# Mutating a minibinder against a Butyrivibrio WXG100 protein

The target is a WXG100 family type VII secretion target from an unclassified Butyrivibrio.

Target sequence: MKFNYQQTMQQAQNLEQLASDLRSKTKPAIGGVKDNLNAAWTGDSGKAFIRFLGEVESDMDAKAKYLKNVSDYLKKTAKKIKQAEEAAKRSAAGIS

Starting binder: MEEDKKERVRKSVKKLYDELESIEERIEKLIEEYGIDPESLSDDEIIAILRKVLKDFGHKDFKKKIKKILEKIEEDLKKDKEKKKE

Co-folded model of the target and the binder:
Amino acid sequence: MKFNYQQTMQQAQNLEQLASDLRSKTKPAIGGVKDNLNAAWTGDSGKAFIRFLGEVESDMDAKAKYLKNVSDYLKKTAKKIKQAEEAAKRSAAGIS
Amino acid sequence: MEEDKKERVRKSVKKLYDELESIEERIEKLIEEYGIDPESLSDDEIIAILRKVLKDFGHKDFKKKIKKILEKIEEDLKKDKEKKKE
Repeated sequence: MKFNYQQTMQQAQNLEQLASDLRSKTKPAIGGVKDNLNAAWTGDSGKAFIRFLGEVESDMDAKAKYLKNVSDYLKKTAKKIKQAEEAAKRSAAGIS
Repeated sequence: MEEDKKERVRKSVKKLYDELESIEERIEKLIEEYGIDPESLSDDEIIAILRKVLKDFGHKDFKKKIKKILEKIEEDLKKDKEKKKE
């Protein structure tokens, strides 16, 4: 199987962007709903929805962290493979 | 709940729903993209991860529950407008 360094780094960047968007887009949206509910809705249904939004926020944070870790792993692994290829090329070209 | 406060809640709940929908669509596009590129270092691992994330969205029913609440708020707003016309 041929190793495609540039494609792997692009895929890792796409995962990192998704992880960033999970946090940067959903947290403010959840916060906005919580603020509006606290200002407007005082019954048990409003409190239950606020608790549910806490579950959504926690899940988005977990997914974002998970995807970021995979992106970091892909970048580190791709760099190691590229470094090993370059070392092998230097050995083959100059030192036997 | 006052009509203008209820409308602010509706708009913010709609925004949250749309953000979750957009994220789900991006995950689906990434699954398709990685599945088409056989030369990628970790195609199968990336696809498995993305499918697990997408499955967890469906299993936890977050989007479905948010949509139900959005529909209830919209129904209540419609009732308030109809009663003002009586």

Every structure and outcome here is computed by a predictive model, and none has been measured.

## Val9Leu/Phe57Met/Asp80Ala

Val9Leu/Phe57Met/Asp80Ala ranks higher than the starting binder and becomes the reference for further mutations. In binder helix 1, Leu9 keeps valine's contacts with target Asn36 and Leu37 and extends to target Ala40 and Trp41. Met57 in helix 2 loses target Met60, while position 80 in helix 3 has no steady partner. Leucine's longer hydrophobic reach may help, though its effect is not isolated.

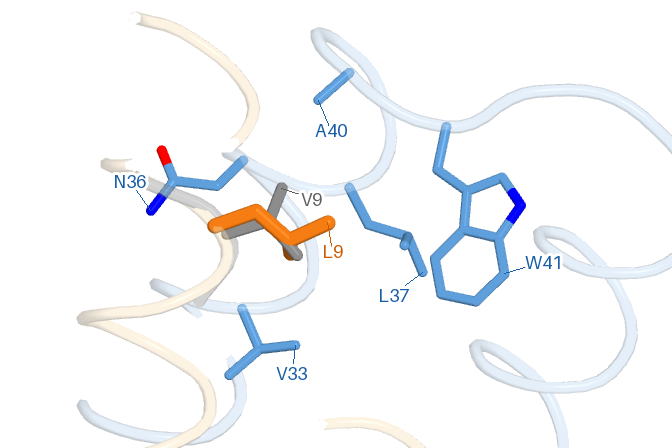
Val9Leu near target Leu37, Ala40 and Trp41, with the old side chain gray, the new one orange and target residues blue. In every panel, a dashed line is a polar contact in that particular model; a bond that most other predictions lack is treated as absent in the text.

## Leu16Phe/Ile23Leu/Ile27Val/Phe62Ile

This mutant is a much poorer predicted binder than the reference. In helix 1, Phe16 trades target Val33 for Leu53, Leu23 adds target Asp21, and Val27 stays against target Leu18. In helix 3, Ile62 keeps target Phe52 and Val56 but loses Asp59. All four remain hydrophobic, so shape may be the problem.

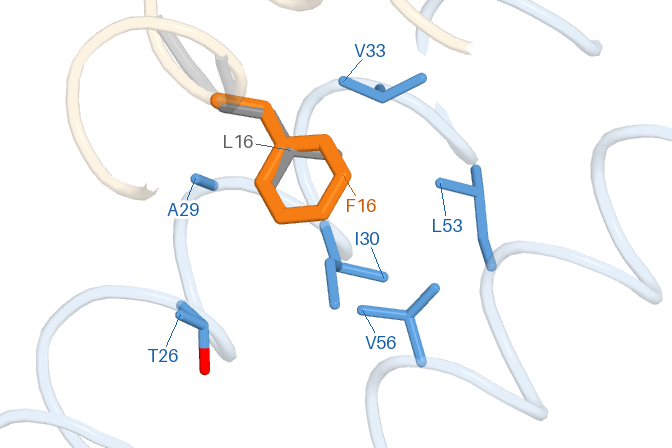
Leu16Phe among target Ala29, Ile30, Val33 and Leu53.

## Glu19Phe/Ile23Trp/Ile49Leu/Asp56Tyr

Together these mutations rank far lower. Phe19 and Trp23 spread further over the target, adding its Leu22 and Thr26, and its Leu18, respectively. In helix 2, Leu49 exchanges target Tyr66 for Tyr73, and Tyr56 gives up aspartate's salt bridge to target Lys63. The extra aromatic surface apparently fails to make up for what is disturbed.

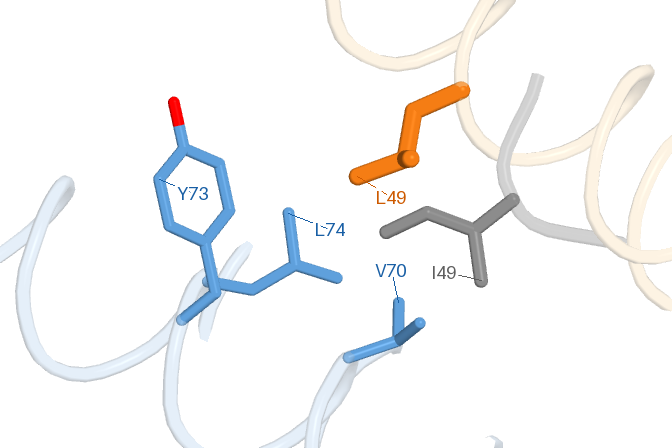
Ile49Leu near target Val70, Tyr73 and Leu74, with the old binder laid onto the new pose.

## Leu20Phe/Asp43Glu

Leu20Phe/Asp43Glu makes a poorer predicted binder. Phe20 in helix 1 keeps target Met60 and adds Val56, while Glu43 in helix 2 loses aspartate's hydrogen bond to target Gln11. Farther away, binder Leu9 and Ile69 lose target Ala40 and Trp41, respectively, suggesting a shift in how the binder sits.

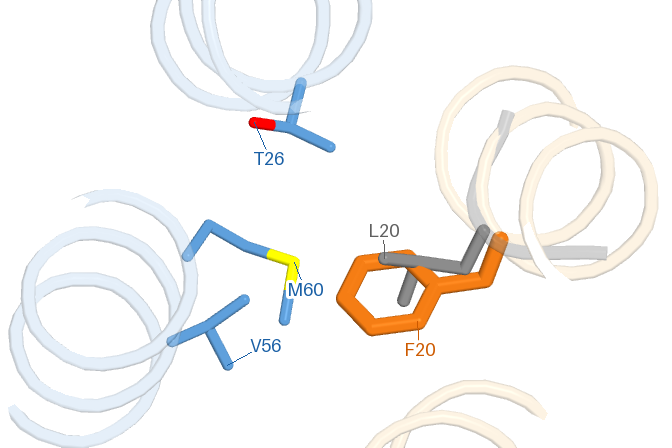
Leu20Phe beside target Thr26, Val56 and Met60.

## Asp43Glu/Ile49Phe

Paired with Ile49Phe, Asp43Glu ranks far lower than the reference. The bond to target Gln11 goes again, and Phe49 keeps target Tyr66 but swaps Val70 for Leu67. Since the other Glu43 mutant suffers less, the ring probably fits this patch less well than isoleucine does.

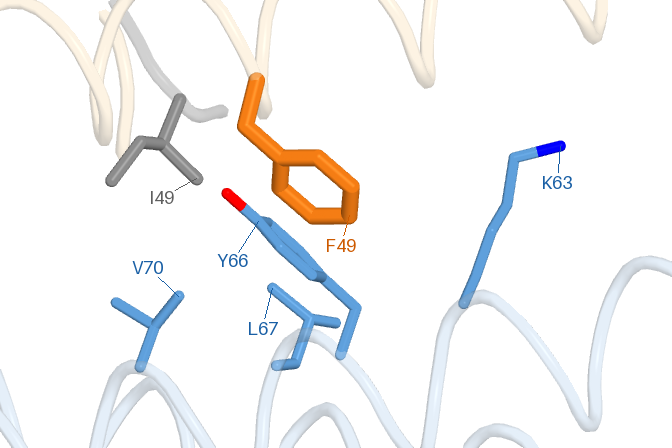
Ile49Phe with target Tyr66, Leu67 and Val70.

## Lys5Gly/Leu9Gly/Arg26Asp/Glu39Met

The result is a far poorer predicted binder, which cannot be placed reliably on the target. In the reference, Lys5 and Leu9 lie against the target region around Ala40, Arg26 forms a salt bridge with target Asp21, and loop residue Glu39 has no steady partner. The glycines remove packing surface and may loosen helix 1, while Asp26 could repel target Asp21.

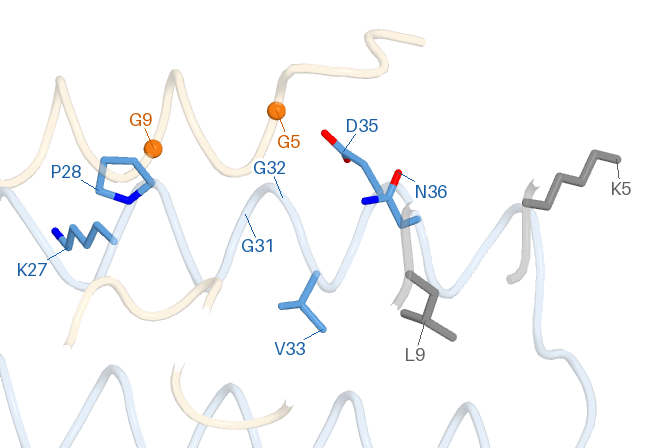
Leu9Gly and Lys5Gly laid onto the earlier design's pose, with target Gly32, Val33, Asp35 and Asn36.

## Glu39Gln/Asp43Leu/Met57Arg

This triple mutant ranks lower. Gln39 only grazes target Met1 and Asn4, Leu43 cannot make the side-chain hydrogen bond to target Gln11, and Arg57 loses methionine's contact with target Lys63, perhaps through charge repulsion. Binder Lys60 also loses its salt bridge to target Asp59.

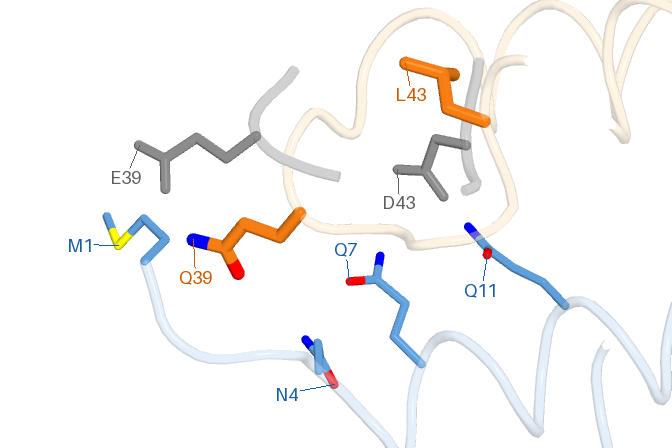
Glu39Gln and Asp43Leu with target Met1, Asn4, Gln7 and Gln11.

## Lys11Glu/Lys60Leu/Phe62Thr

Predicted binding is much poorer with Lys11Glu/Lys60Leu/Phe62Thr. Binder position 11 makes no lasting contact either way. Leu60 still touches target Asp59 but has no charge to pair with it, and Thr62 no longer reaches that residue. Losing the salt bridge, the ring or both could account for the drop.

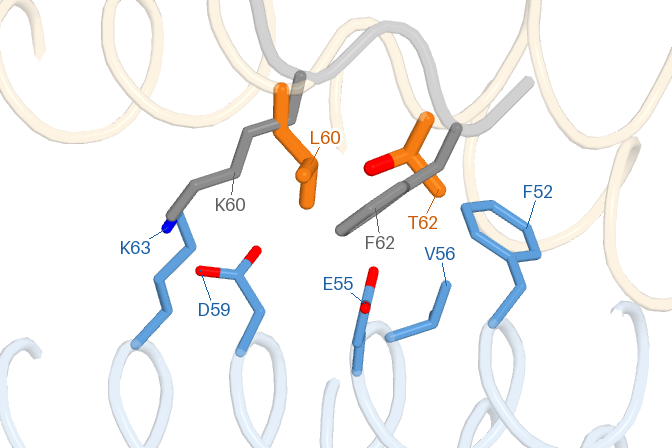
Phe62Thr and Lys60Leu near target Phe52, Val56, Asp59 and Lys63.

## Ile49Leu/Phe62Val

Ile49Leu/Phe62Val ranks far lower. Leu49 holds target Val70 but loses Tyr66, and Val62 merely brushes target Phe52 and Val56, where phenylalanine makes steady contact. Packing thins at both hydrophobic patches, which is the likely cost.

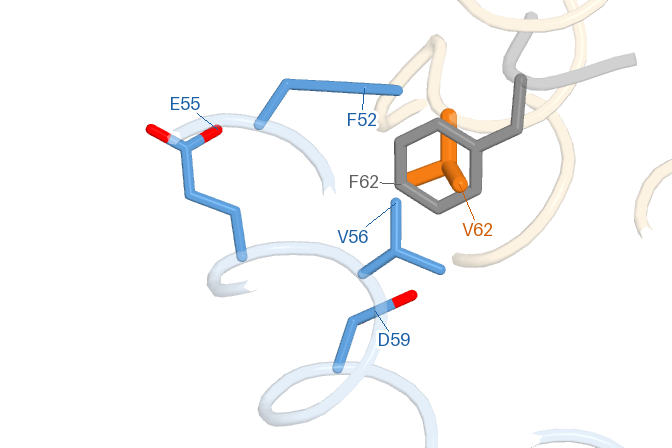
Phe62Val opposite target Phe52, Glu55, Val56 and Asp59.

## Asp37Asn/Asp56Lys

These two mutations give a much poorer predicted binder. In the loop, Asn37 has only a faint version of aspartate's contact with target Gln7. Lys56 replaces the salt bridge to target Lys63 with a backbone hydrogen bond. Taken with the Tyr56 mutant, this suggests that an acid suits position 56, even with target Asp59 nearby.

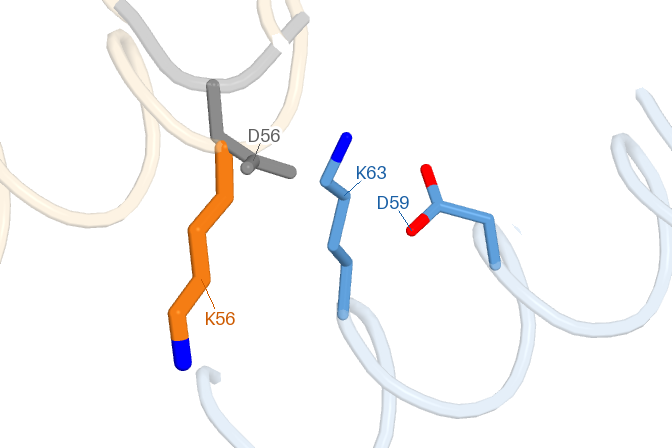
Asp56Lys with target Asp59 and Lys63.

## Leu20Phe/Ile23Val

This pair ranks far lower than the reference. Phe20 again adds target Val56 to Met60, and Val23 touches target Leu22 just as isoleucine does. The contacts do not explain so large a fall.

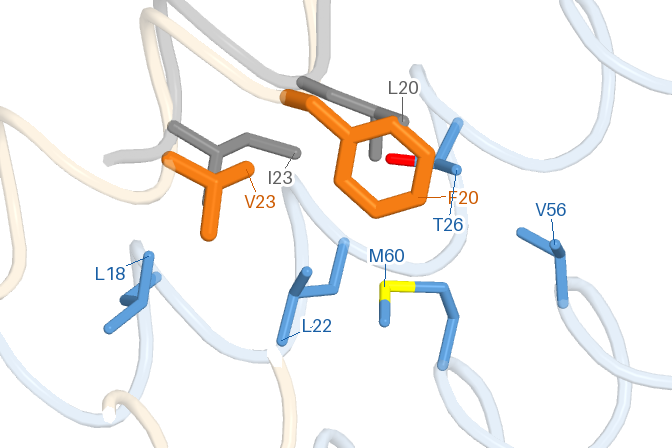
Ile23Val and Leu20Phe among target Leu18, Leu22, Val56 and Met60.

## Leu30Thr/Lys65Asn

Leu30Thr/Lys65Asn is a poorer predicted binder. Leu30 in helix 1 rests on target Asn14 and Leu18, whereas the shorter, more polar threonine only skims target Leu15. Binder Ile27 loses target Leu18 too. Asn65 preserves the contact with target Phe52, making position 30 the likelier cause.

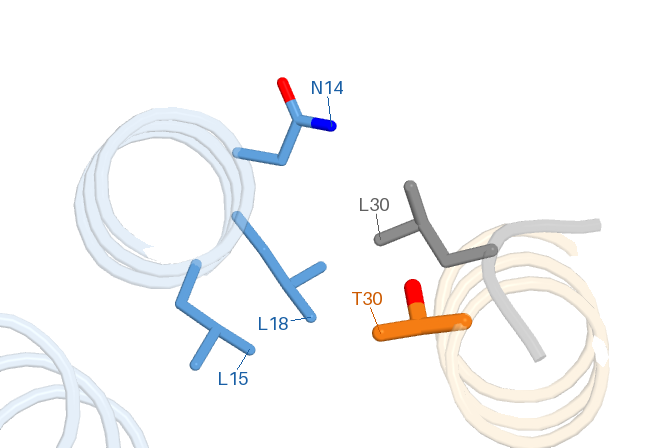
Leu30Thr near target Asn14, Leu15 and Leu18.

## Leu50Thr/Phe62Ala

With Leu50Thr/Phe62Ala, the design ranks much lower. Thr50 in helix 2 has only glancing contacts where leucine sits against target Leu15. Ala62 retains target Phe52 but loses Val56 and Asp59. Ile, Thr, Val and Ala at binder position 62 all accompany large drops, which argues for the ring, although each comes with other mutations.

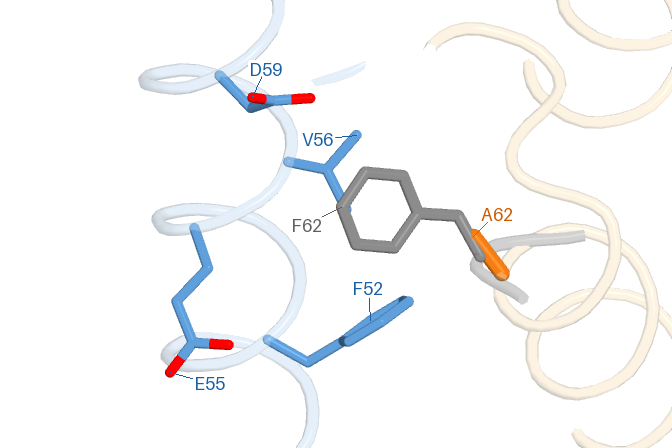
Phe62Ala with target Phe52, Val56 and Asp59.

## Leu9Asn/Asp37Ser/Ile66Trp

This mutant is a far poorer predicted binder, and its position on the target is too uncertain to read new contacts. Asn9 puts a polar amide where leucine meets target Leu37, Ala40 and Trp41. Ser37 shortens the side chain that touches target Gln7, and Trp66 adds bulk where isoleucine meets target Phe52. Any of these might unsettle the complex.

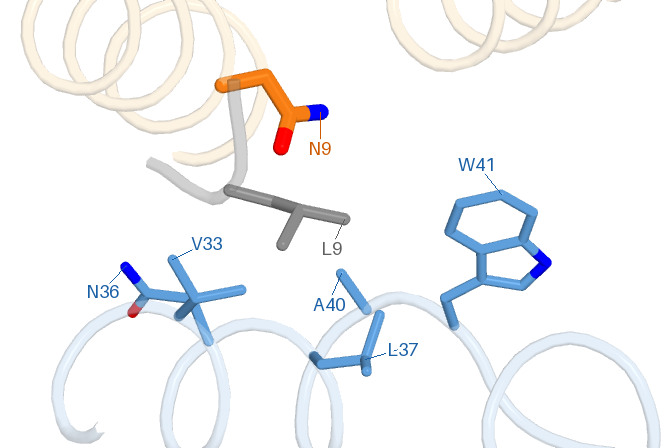
Leu9Asn laid onto the earlier design's pose, near target Asn36, Leu37, Ala40 and Trp41.

## Met1Ser/Arg8Lys/Ser42Asp/Ile73Val

The combination ranks higher, and all four mutations join the reference. In the loop, Ser42 only grazes target Thr8 and Gln11, whereas Asp42 hydrogen-bonds to target Tyr73, whose hydroxyl is a natural partner for a carboxylate. Neighboring binder Leu41 gains target Thr8 and Leu74.

Ser1 has no steady contact, Lys8 keeps the backbone hydrogen bond to target Asn36, and Val73 stays on target Trp41, so a better seated loop is a plausible explanation. Binder Asp43 loses its bond to target Gln11, which therefore seems dispensable.

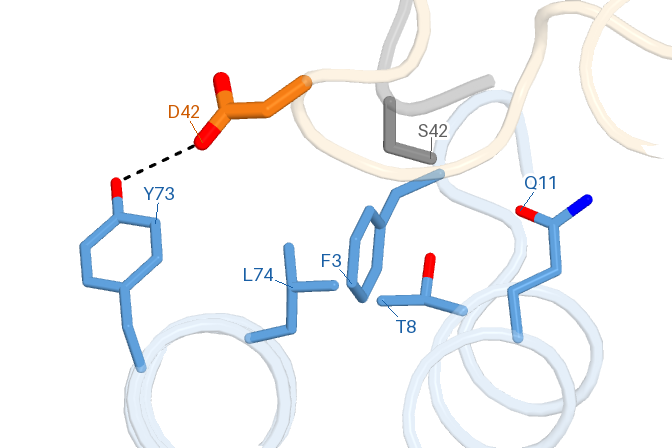
Ser42Asp among target Thr8, Gln11, Tyr73 and Leu74.

## Ile69Lys/Leu77Met

Ile69Lys/Leu77Met is a better predicted binder than the updated reference, and both helix 3 mutations are kept. Lys69 leaves target Trp41, retains Phe49 and adds Phe52, probably by laying its aliphatic stem along the rings. Met77 reaches target Ala40 and Trp41, where leucine has no steady contact, while binder Leu9 lets go of both. Either mutation could supply the gain.

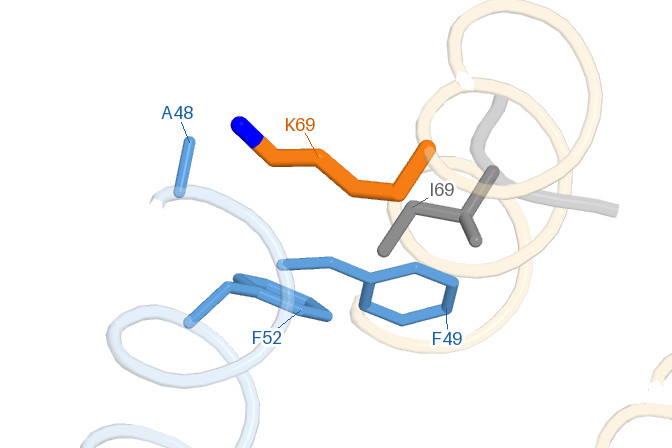
Ile69Lys near target Ala48, Phe49 and Phe52, with the old binder laid onto the new pose.

## The final design

The best design carries Met1Ser/Arg8Lys/Val9Leu/Ser42Asp/Phe57Met/Ile69Lys/Ile73Val/Leu77Met/Asp80Ala. It ranks far higher than the start, and its interface is predicted with confidence.

Final sequence: SEEDKKEKLRKSVKKLYDELESIEERIEKLIEEYGIDPESLDDDEIIAILRKVLKDMGHKDFKKKIKKKLEKVEEDMKKAKEKKKE

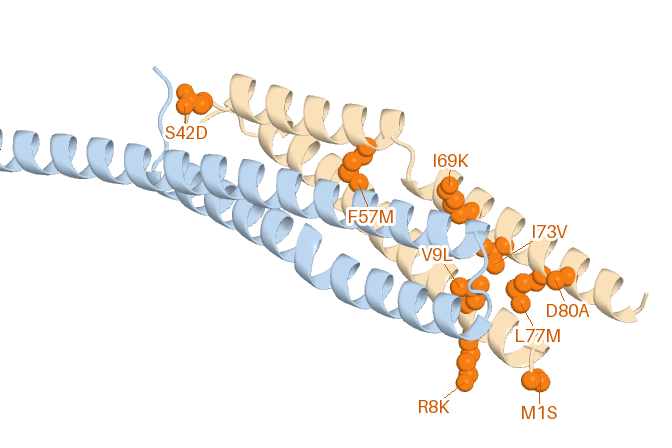
The final complex, with the target pale blue, the binder pale orange and side chains that differ from the start as orange spheres.

## What this target wants from a binder

The predictions favor a long hydrophobic face of mostly aliphatic side chains, though each preference is inferred from grouped mutations. In helix 1, binder Leu9, Leu16, Ile23, Ile27 and Leu30 follow the target from its Leu37 to its Leu18. In helix 2, Ile49 covers target Tyr66 and Val70, and Leu50 meets target Leu15. In helix 3, the favored arrangement has Phe62 against target Phe52 and Val56, with long, flexible Lys69 and Met77 reaching target Phe49 and Trp41, respectively.

The favored polar pairings are an acid at binder position 56 for target Lys63, a base at 60 for target Asp59, and a hydrogen-bond acceptor at 42 for target Tyr73.

The predictions argue against shrinking binder Phe62, putting glycine or a polar residue at 9, using threonine at 30 or 50, replacing Ile49, or breaking the two salt bridges. Mutants with new aromatic rings at binder positions 16, 19, 20 or 23 all rank lower, even when those rings touch more of the target.